How can one antibody surface suit both exposed hydrophobic rings and a cluster of opposite charges? This site on a transposase from Streptomycetaceae poses that problem: a strand bearing two phenylalanines and a proline lies beside a stretch of loop and helix where arginines alternate with aspartates.

Target sequence: MRCVIARFPFDLTKSGVLESMKGVKPEPVTGEFVIIGRRHYPVKQVGQVITRQDRRDFSAGEVLRAMSRLGFTCRALPEVAPARVESPLQRASAMLGTPLSV

Starting antibody Fv: VH: QVQLQQSGPRLVRPSQTLSLTCAISGDSITSGNQAWSWIRQSPSRGLEWLGRTYARGEGLNDYAVSVKSRITVNPDTSRNQFTLQLNSVTPEDTALYYCARFIKLYRRRYFDYWGQGTLVTVSS VL: QSALTQPASVSGSPGQSITISCTGTSSEVEDLDYVSWYQQHPDKAPKVLLYDVSKRASGVSSRFSGSKSGNTASLTISGLQAEDQADYHCSSRGSNATTVFGGGTKLTVL

Predicted starting complex, target first:
Amino acid sequence: MRCVIARFPFDLTKSGVLESMKGVKPEPVTGEFVIIGRRHYPVKQVGQVITRQDRRDFSAGEVLRAMSRLGFTCRALPEVAPARVESPLQRASAMLGTPLSV
Amino acid sequence: QVQLQQSGPRLVRPSQTLSLTCAISGDSITSGNQAWSWIRQSPSRGLEWLGRTYARGEGLNDYAVSVKSRITVNPDTSRNQFTLQLNSVTPEDTALYYCARFIKLYRRRYFDYWGQGTLVTVSS
Amino acid sequence: QSALTQPASVSGSPGQSITISCTGTSSEVEDLDYVSWYQQHPDKAPKVLLYDVSKRASGVSSRFSGSKSGNTASLTISGLQAEDQADYHCSSRGSNATTVFGGGTKLTVL
Repeated sequence: MRCVIARFPFDLTKSGVLESMKGVKPEPVTGEFVIIGRRHYPVKQVGQVITRQDRRDFSAGEVLRAMSRLGFTCRALPEVAPARVESPLQRASAMLGTPLSV
Repeated sequence: QVQLQQSGPRLVRPSQTLSLTCAISGDSITSGNQAWSWIRQSPSRGLEWLGRTYARGEGLNDYAVSVKSRITVNPDTSRNQFTLQLNSVTPEDTALYYCARFIKLYRRRYFDYWGQGTLVTVSS
Repeated sequence: QSALTQPASVSGSPGQSITISCTGTSSEVEDLDYVSWYQQHPDKAPKVLLYDVSKRASGVSSRFSGSKSGNTASLTISGLQAEDQADYHCSSRGSNATTVFGGGTKLTVL
């Protein structure tokens, strides 16, 4: 699949992404993530690994579109509520990542 | 060895378009992880980055705010070259113009090969 | 006005060390995380010395070193030699995927 990330063209495949992510330790997820090999990778980390570009040189959207087109599941954690006024009960949906629209 | 060879007129009249060409040898304009840039230099402004084009030429260029309304940088992959067009020039556009290759790979972000420079004078 | 501020000139004697500053106070500067430095002799194109703040380009003497603190990057030339007399330029990320340069510093070796 041809795409543009960080101004550069790439010809990405699902198997190519799996190979590139082999042995990569997931960074802590704080927002948007891609599910690869049963692990949750921040979308910006995936972008850096597959493009060899700094995460500040591309948007999360560029990577999310590419990963979704390749058939990877992309999700986002719900925004964490401010800690001090949180109700005694976290909603179950807050513990499950929200599917991202592509 | 990579070499950038510049060509174009050295005198341009006010309100006209400044056009310069940079021919690339020893590398392909479509090589990955790099961009092709125009930079100018004057005594009053020093080095001033103008803009860059990327390998595919799909209109995904970066331009300096100061010239964004007047500048176009176009790749020509068939001739392995890229051009600068700067519209509506004034005497303030008089400068020594360089083309340069911009390496962009992780934290490696620098201009490694430069053209020889072209002094362009804008005057009546 | 240049987006990055450099002193207009600096001077030193052979064998001494000198430091050239590069300060990003303009809104046109995104950050100094990737600062690169260039040496330019008269009538020549610039030549890269350092990138990524402190990494030397291929073939560059270890007399050239770089650092960053806050919004100021620095180039240090130790063991100053006559051939170091040149103009020096810094560059870094600008806003909106642009690139910015400093105004340049003329180094005189006395």

Every effect on binding described here comes from a model that computes structures, not from an experiment. Numbering is sequential along each chain; antibody residues are marked heavy or light, and unmarked residues are the target's. Each mutant is built on, and compared with, the template, meaning the best design so far.

Initially, heavy CDR2 lies against Val4 and Arg7 to Pro9, heavy CDR3 meets Arg52, Gln53 and Asp57, and the light chain engages Asp54, Arg56 and Asp57.

What does glutamate in place of heavy Leu105, in CDR3, do?

Prediction: It is expected to strengthen binding, and this mutant becomes the template. Leucine only rests against Arg52, whereas glutamate forms a salt bridge with it. Neighbouring heavy Lys104 also gains a hydrogen bond to Gln53 and a salt bridge to Asp57, so better charge pairing is the likely cause.

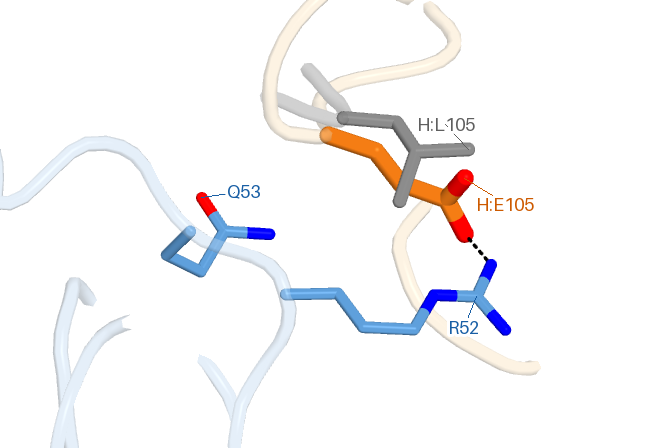
Glutamate in place of heavy Leu105 near Arg52 and Gln53, with the old side chain gray, the new one orange and target residues blue. Only one of the repeated predictions is pictured each time, with dashes for its possible hydrogen bonds; some don't hold up in repeat predictions, and the text doesn't count them.

How does tyrosine in place of light Asp31, in CDR1, fare?

Prediction: Predicted binding is essentially unchanged, and the template stays. A salt bridge to Arg56 gives way to a glancing contact, perhaps tolerated because light Glu30 and light Asp33 also pair with that arginine.

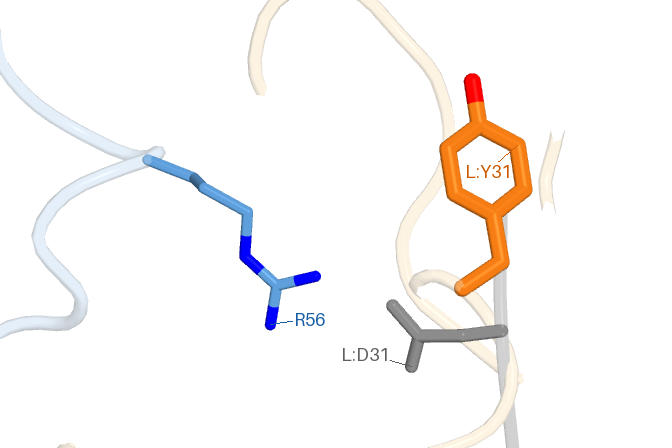
Tyrosine in place of light Asp31, beside Arg56.

What follows from tyrosine in place of heavy Asn33, aspartate in place of heavy Tyr54 and proline in place of heavy Lys104?

Prediction: The combination is predicted to impair binding. The new tyrosine contacts Phe10 instead of Phe8, and aspartate trades packing against Arg7 and Phe8 for Pro9. Proline keeps Phe8 but loses the bonds to Gln53 and Asp57. Any of the three could be responsible.

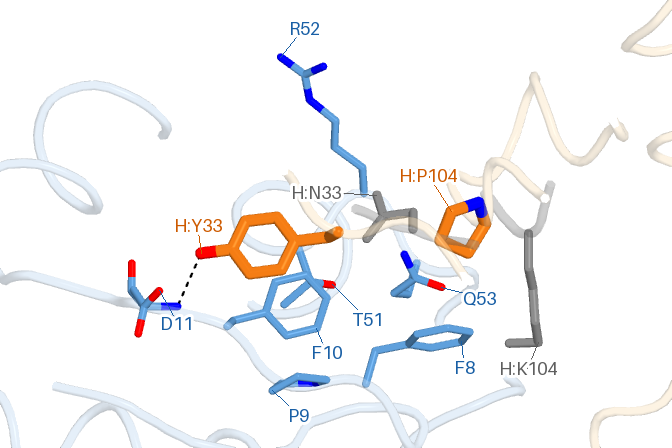
Proline at heavy 104 and tyrosine at heavy 33, with Phe8, Phe10 and Gln53.

What about histidine in place of heavy Lys104, with serine in place of both heavy Tyr106 and light Glu30?

Prediction: Predicted binding is sharply reduced. The original residues engage Phe8, Gln48 and much of the stretch from Arg52 to Asp57. The mutant cannot be placed reliably, so which contacts survive is unknown.

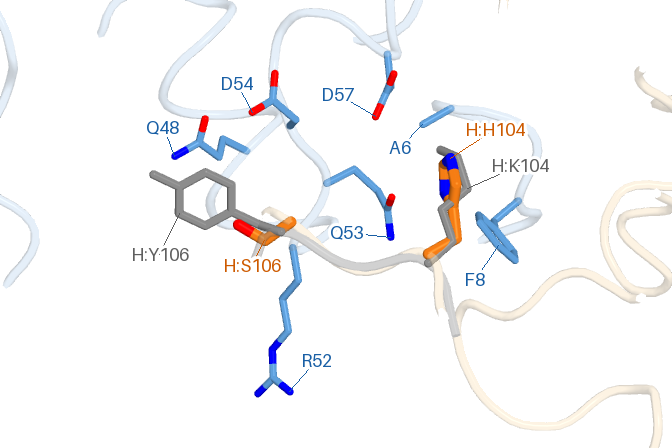
Histidine at heavy 104 and serine at heavy 106, with Phe8, Gln53, Asp54 and Asp57.

How does the heavy chain take glutamate in place of Leu60, methionine in place of Lys104 and glutamine in place of Glu105?

Prediction: These mutations are expected to hurt. Glutamate swaps packing against Arg7 for a backbone hydrogen bond. Methionine and glutamine still touch Phe8 and Arg52 respectively, but the salt bridges to Asp57 and Arg52 vanish, suggesting that shape cannot substitute for charge here.

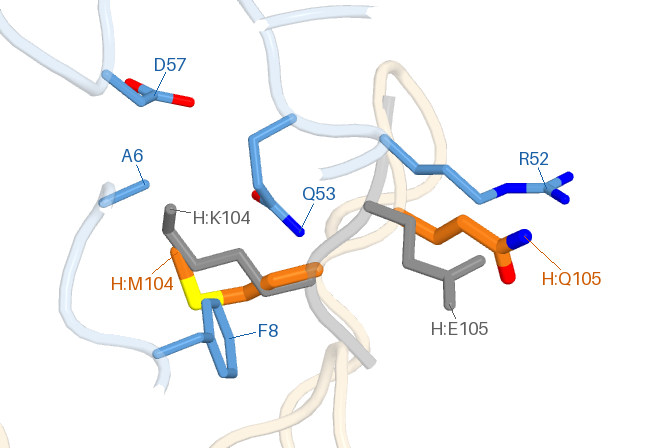
Methionine at heavy 104 and glutamine at heavy 105, with Phe8, Arg52 and Asp57.

What is the effect of glutamine in place of heavy Tyr106, in CDR3?

Prediction: It is predicted to weaken binding. Glutamine keeps the main-chain hydrogen bond with Arg52, leans on that residue and bonds to the backbone of Gln48. This apparently does not repay the lost ring packing against Gln48, Gln53 and Asp54.

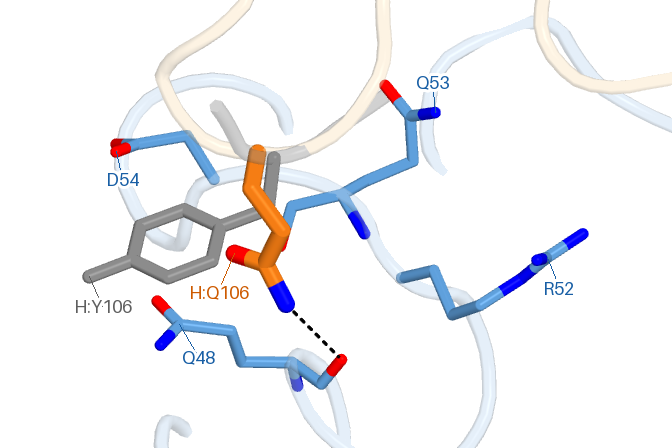
Glutamine in place of heavy Tyr106, with Gln48, Arg52, Gln53 and Asp54.

And arginine in place of heavy Glu105?

Prediction: Predicted binding is reduced. The salt bridge disappears and the new arginine merely grazes Arg52 and Gln53, plausibly because like charges repel.

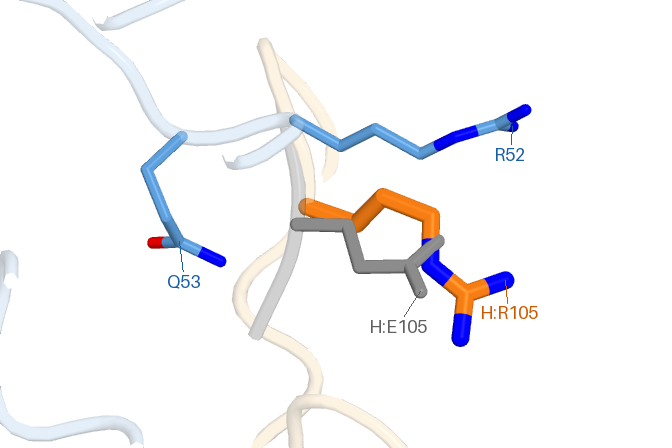
Arginine in place of heavy Glu105, near Arg52 and Gln53.

What happens with phenylalanine in place of heavy Ala35, in CDR1?

Prediction: It is expected to hurt badly. Alanine makes no lasting target contact and the mutant's placement is uncertain, so contacts offer no explanation. A bulky ring may disturb the antibody's own packing.

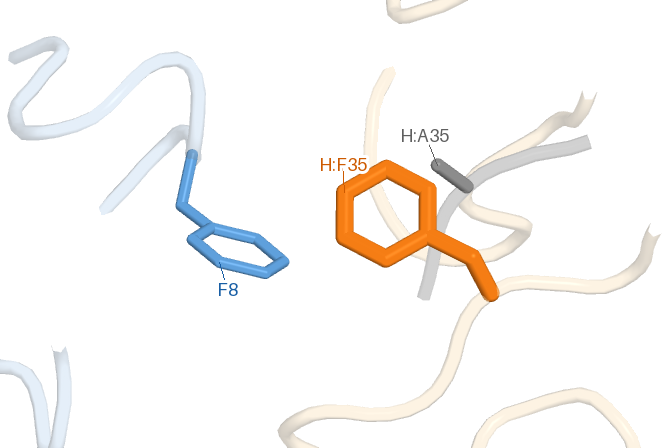
Phenylalanine in place of heavy Ala35, with Phe8.

How do tyrosine in place of heavy Gly32, glutamate in place of light Asp33 and tryptophan in place of light Arg93 act together?

Prediction: They are predicted to weaken binding. In the template, the glycine brushes Phe8, the aspartate pairs with Arg56 and the arginine with Asp57. Tryptophan cannot form a salt bridge, but without a dependable structure the cause remains open.

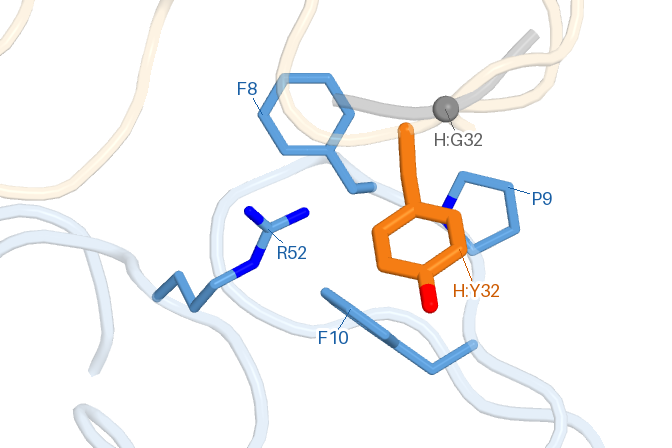
Tyrosine in place of heavy Gly32, with Phe8, Pro9 and Phe10.

What comes of aspartate in place of heavy Asn33, with phenylalanine in place of both heavy Tyr106 and light Tyr34?

Prediction: Predicted binding stays about level, and the template is retained. Aspartate only skims Phe8 and Gln53. Heavy Phe106 keeps the Gln48 packing and the main-chain bond to Arg52, while light Phe34 loses a hydrogen bond to Asp54 but lies against it and Arg56. Both hydroxyls seem dispensable in this combination.

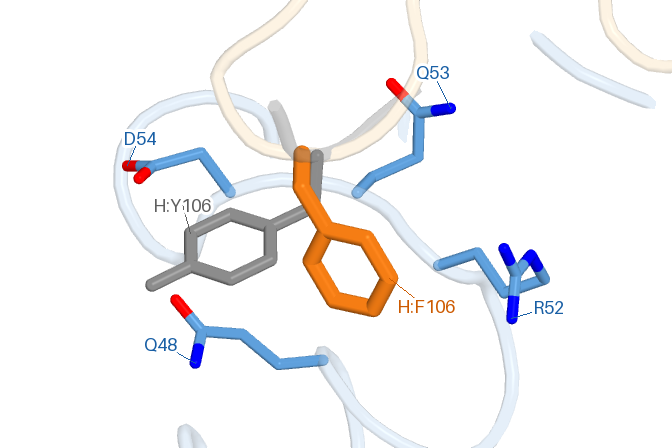
Phenylalanine in place of heavy Tyr106, with Gln48, Arg52 and Asp54.

What of methionine in place of heavy Gly32, glutamine in place of heavy Arg56 and arginine in place of heavy Lys104?

Prediction: The set is predicted to improve binding, and all three enter the template. Methionine covers Phe8, Pro9 and Phe10, where glycine hardly reaches, and glutamine preserves the Pro9 contact. Arginine retains lysine's interactions, adding a hydrogen bond to the Ala6 backbone and packing against Asp57. No single mutation can be credited.

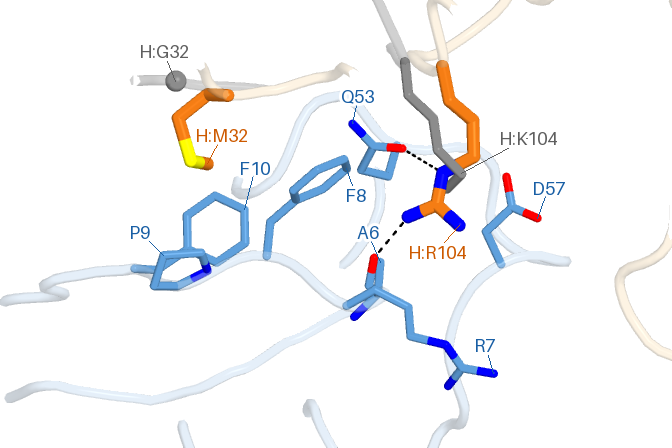
Arginine at heavy 104 and methionine at heavy 32, with Ala6, Phe8, Pro9, Phe10 and Asp57.

How does phenylalanine in place of heavy Asn33, in CDR1, fare?

Prediction: It is expected to help, and it joins the template. A hydrogen bond to Gln53 is exchanged for packing against Phe8, Phe10 and Arg52. The ring probably suits both the aromatic pair and the flat, cationic end of arginine.

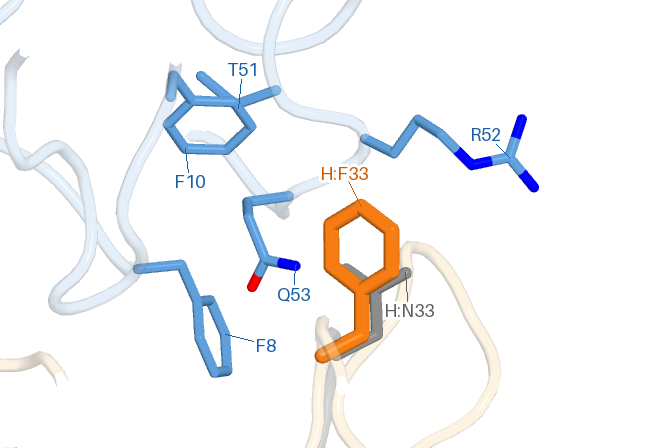
Phenylalanine in place of heavy Asn33, with Phe8, Phe10 and Arg52.

What does asparagine in place of heavy Arg104 do?

Prediction: It is predicted to weaken binding greatly. The Phe8 contact and backbone bond to Gln53 persist, but the Asp57 salt bridge, the Ala6 bond and the second Gln53 bond go. Length and positive charge both appear to matter.

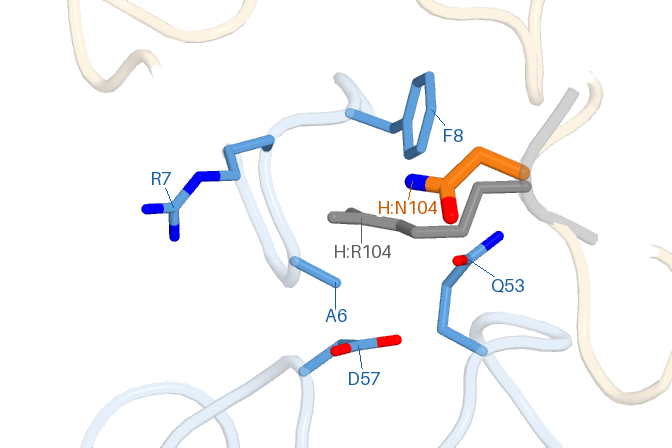
Asparagine in place of heavy Arg104, with Ala6, Phe8, Gln53 and Asp57.

And isoleucine in place of heavy Phe33?

Prediction: Predicted binding is greatly reduced. Isoleucine loses Phe10 and Arg52 and scarcely reaches Phe8, which heavy Met32 also releases. Hydrophobicity without the ring's reach and flatness seems insufficient.

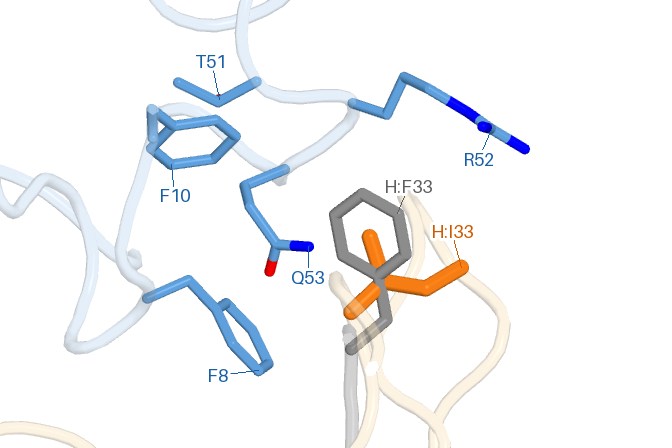
Isoleucine in place of heavy Phe33, with Phe8, Phe10 and Arg52.

What is the effect of aspartate in place of heavy Tyr54, in CDR2, on its own?

Prediction: It is predicted to impair binding severely. Aspartate gains a salt bridge to Arg7 but gives up Phe8, and heavy Arg104 loses its hold on Asp57. The new ion pair is apparently poor compensation.

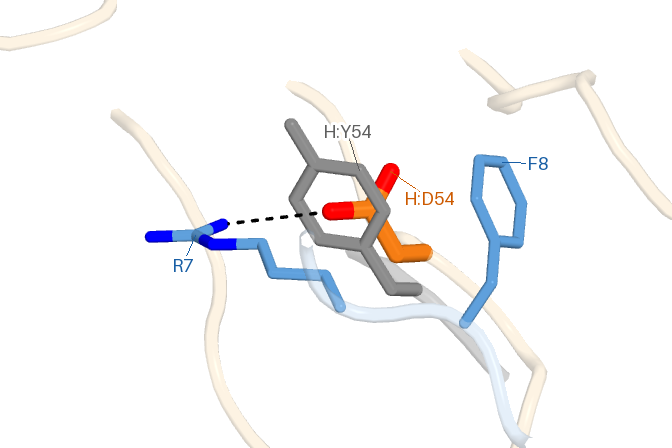
Aspartate in place of heavy Tyr54, beside Arg7 and Phe8.

What follows from glutamine in place of heavy Phe33, tryptophan in place of heavy Glu105 and glutamine in place of light Arg93?

Prediction: Together they are expected to hurt considerably. Aromatic packing at heavy 33 yields to a hydrogen bond with the Thr51 backbone, tryptophan touches Arg52 without pairing its charge, and light 93 loses salt bridges to Asp54 and Asp57. Their shares cannot be separated.

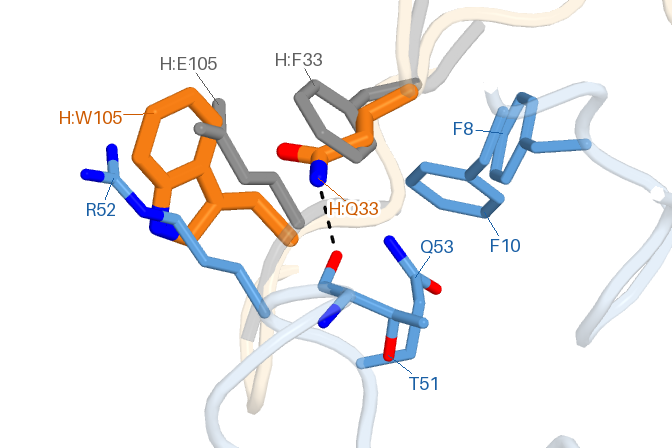
Glutamine at heavy 33 and tryptophan at heavy 105, with Phe8, Phe10, Thr51 and Arg52.

What happens with tryptophan in place of heavy Leu60, in CDR2?

Prediction: Predicted binding is reduced. Tryptophan touches Val4 as well as Arg7, but the backbone hydrogen bond to Arg7 is lost, possibly because the added bulk shifts the loop.

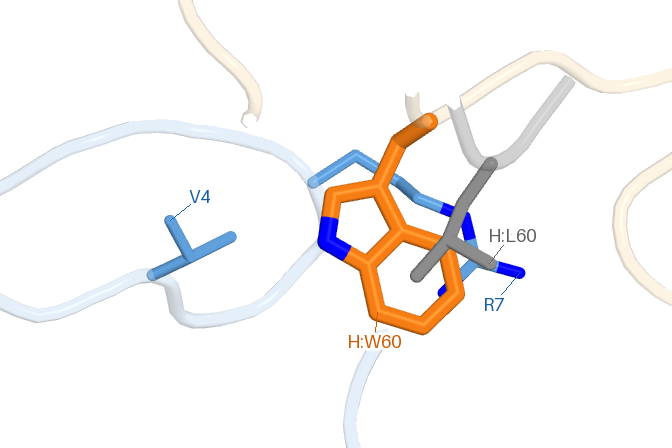
Tryptophan in place of heavy Leu60, with Val4 and Arg7.

The best design overall carries heavy-chain Met32, Phe33, Gln56, Arg104 and Glu105, and its predicted binding is much improved over the start, with a confidently modelled interface.

Its sequence: VH: QVQLQQSGPRLVRPSQTLSLTCAISGDSITSMFQAWSWIRQSPSRGLEWLGRTYAQGEGLNDYAVSVKSRITVNPDTSRNQFTLQLNSVTPEDTALYYCARFIREYRRRYFDYWGQGTLVTVSS VL: QSALTQPASVSGSPGQSITISCTGTSSEVEDLDYVSWYQQHPDKAPKVLLYDVSKRASGVSSRFSGSKSGNTASLTISGLQAEDQADYHCSSRGSNATTVFGGGTKLTVL

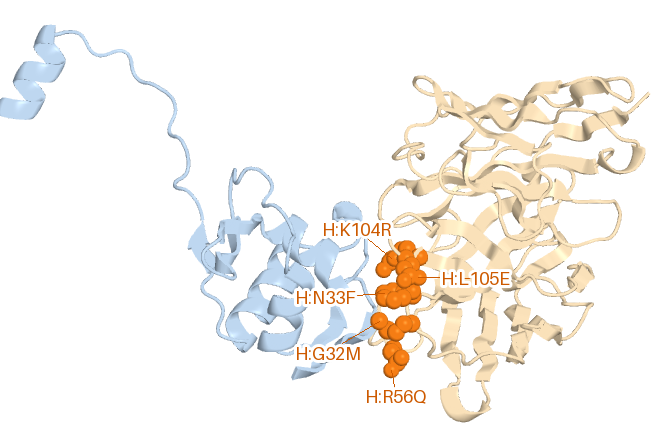
The whole final complex, with the target pale blue, the binder pale orange and side chains that differ from the start as orange spheres.

For the target's Phe8 to Phe10 strand, the predictions favor a hydrophobic cover: phenylalanine at heavy 33, tyrosine at heavy 54 and, less certainly, methionine at heavy 32. For the charged stretch, they favor a long cation at heavy 104 facing Asp57, an acid at heavy 105 facing Arg52 and an aromatic ring at heavy 106. Light-chain acids surround Arg56, though light Asp31 appears replaceable, and light Arg93 pairs with Asp54 and Asp57. The predictions argue against bulky rings at heavy 35 or 60, neutralizing or reversing the charges at heavy 104 and 105, and trading ring packing for an isolated polar bond.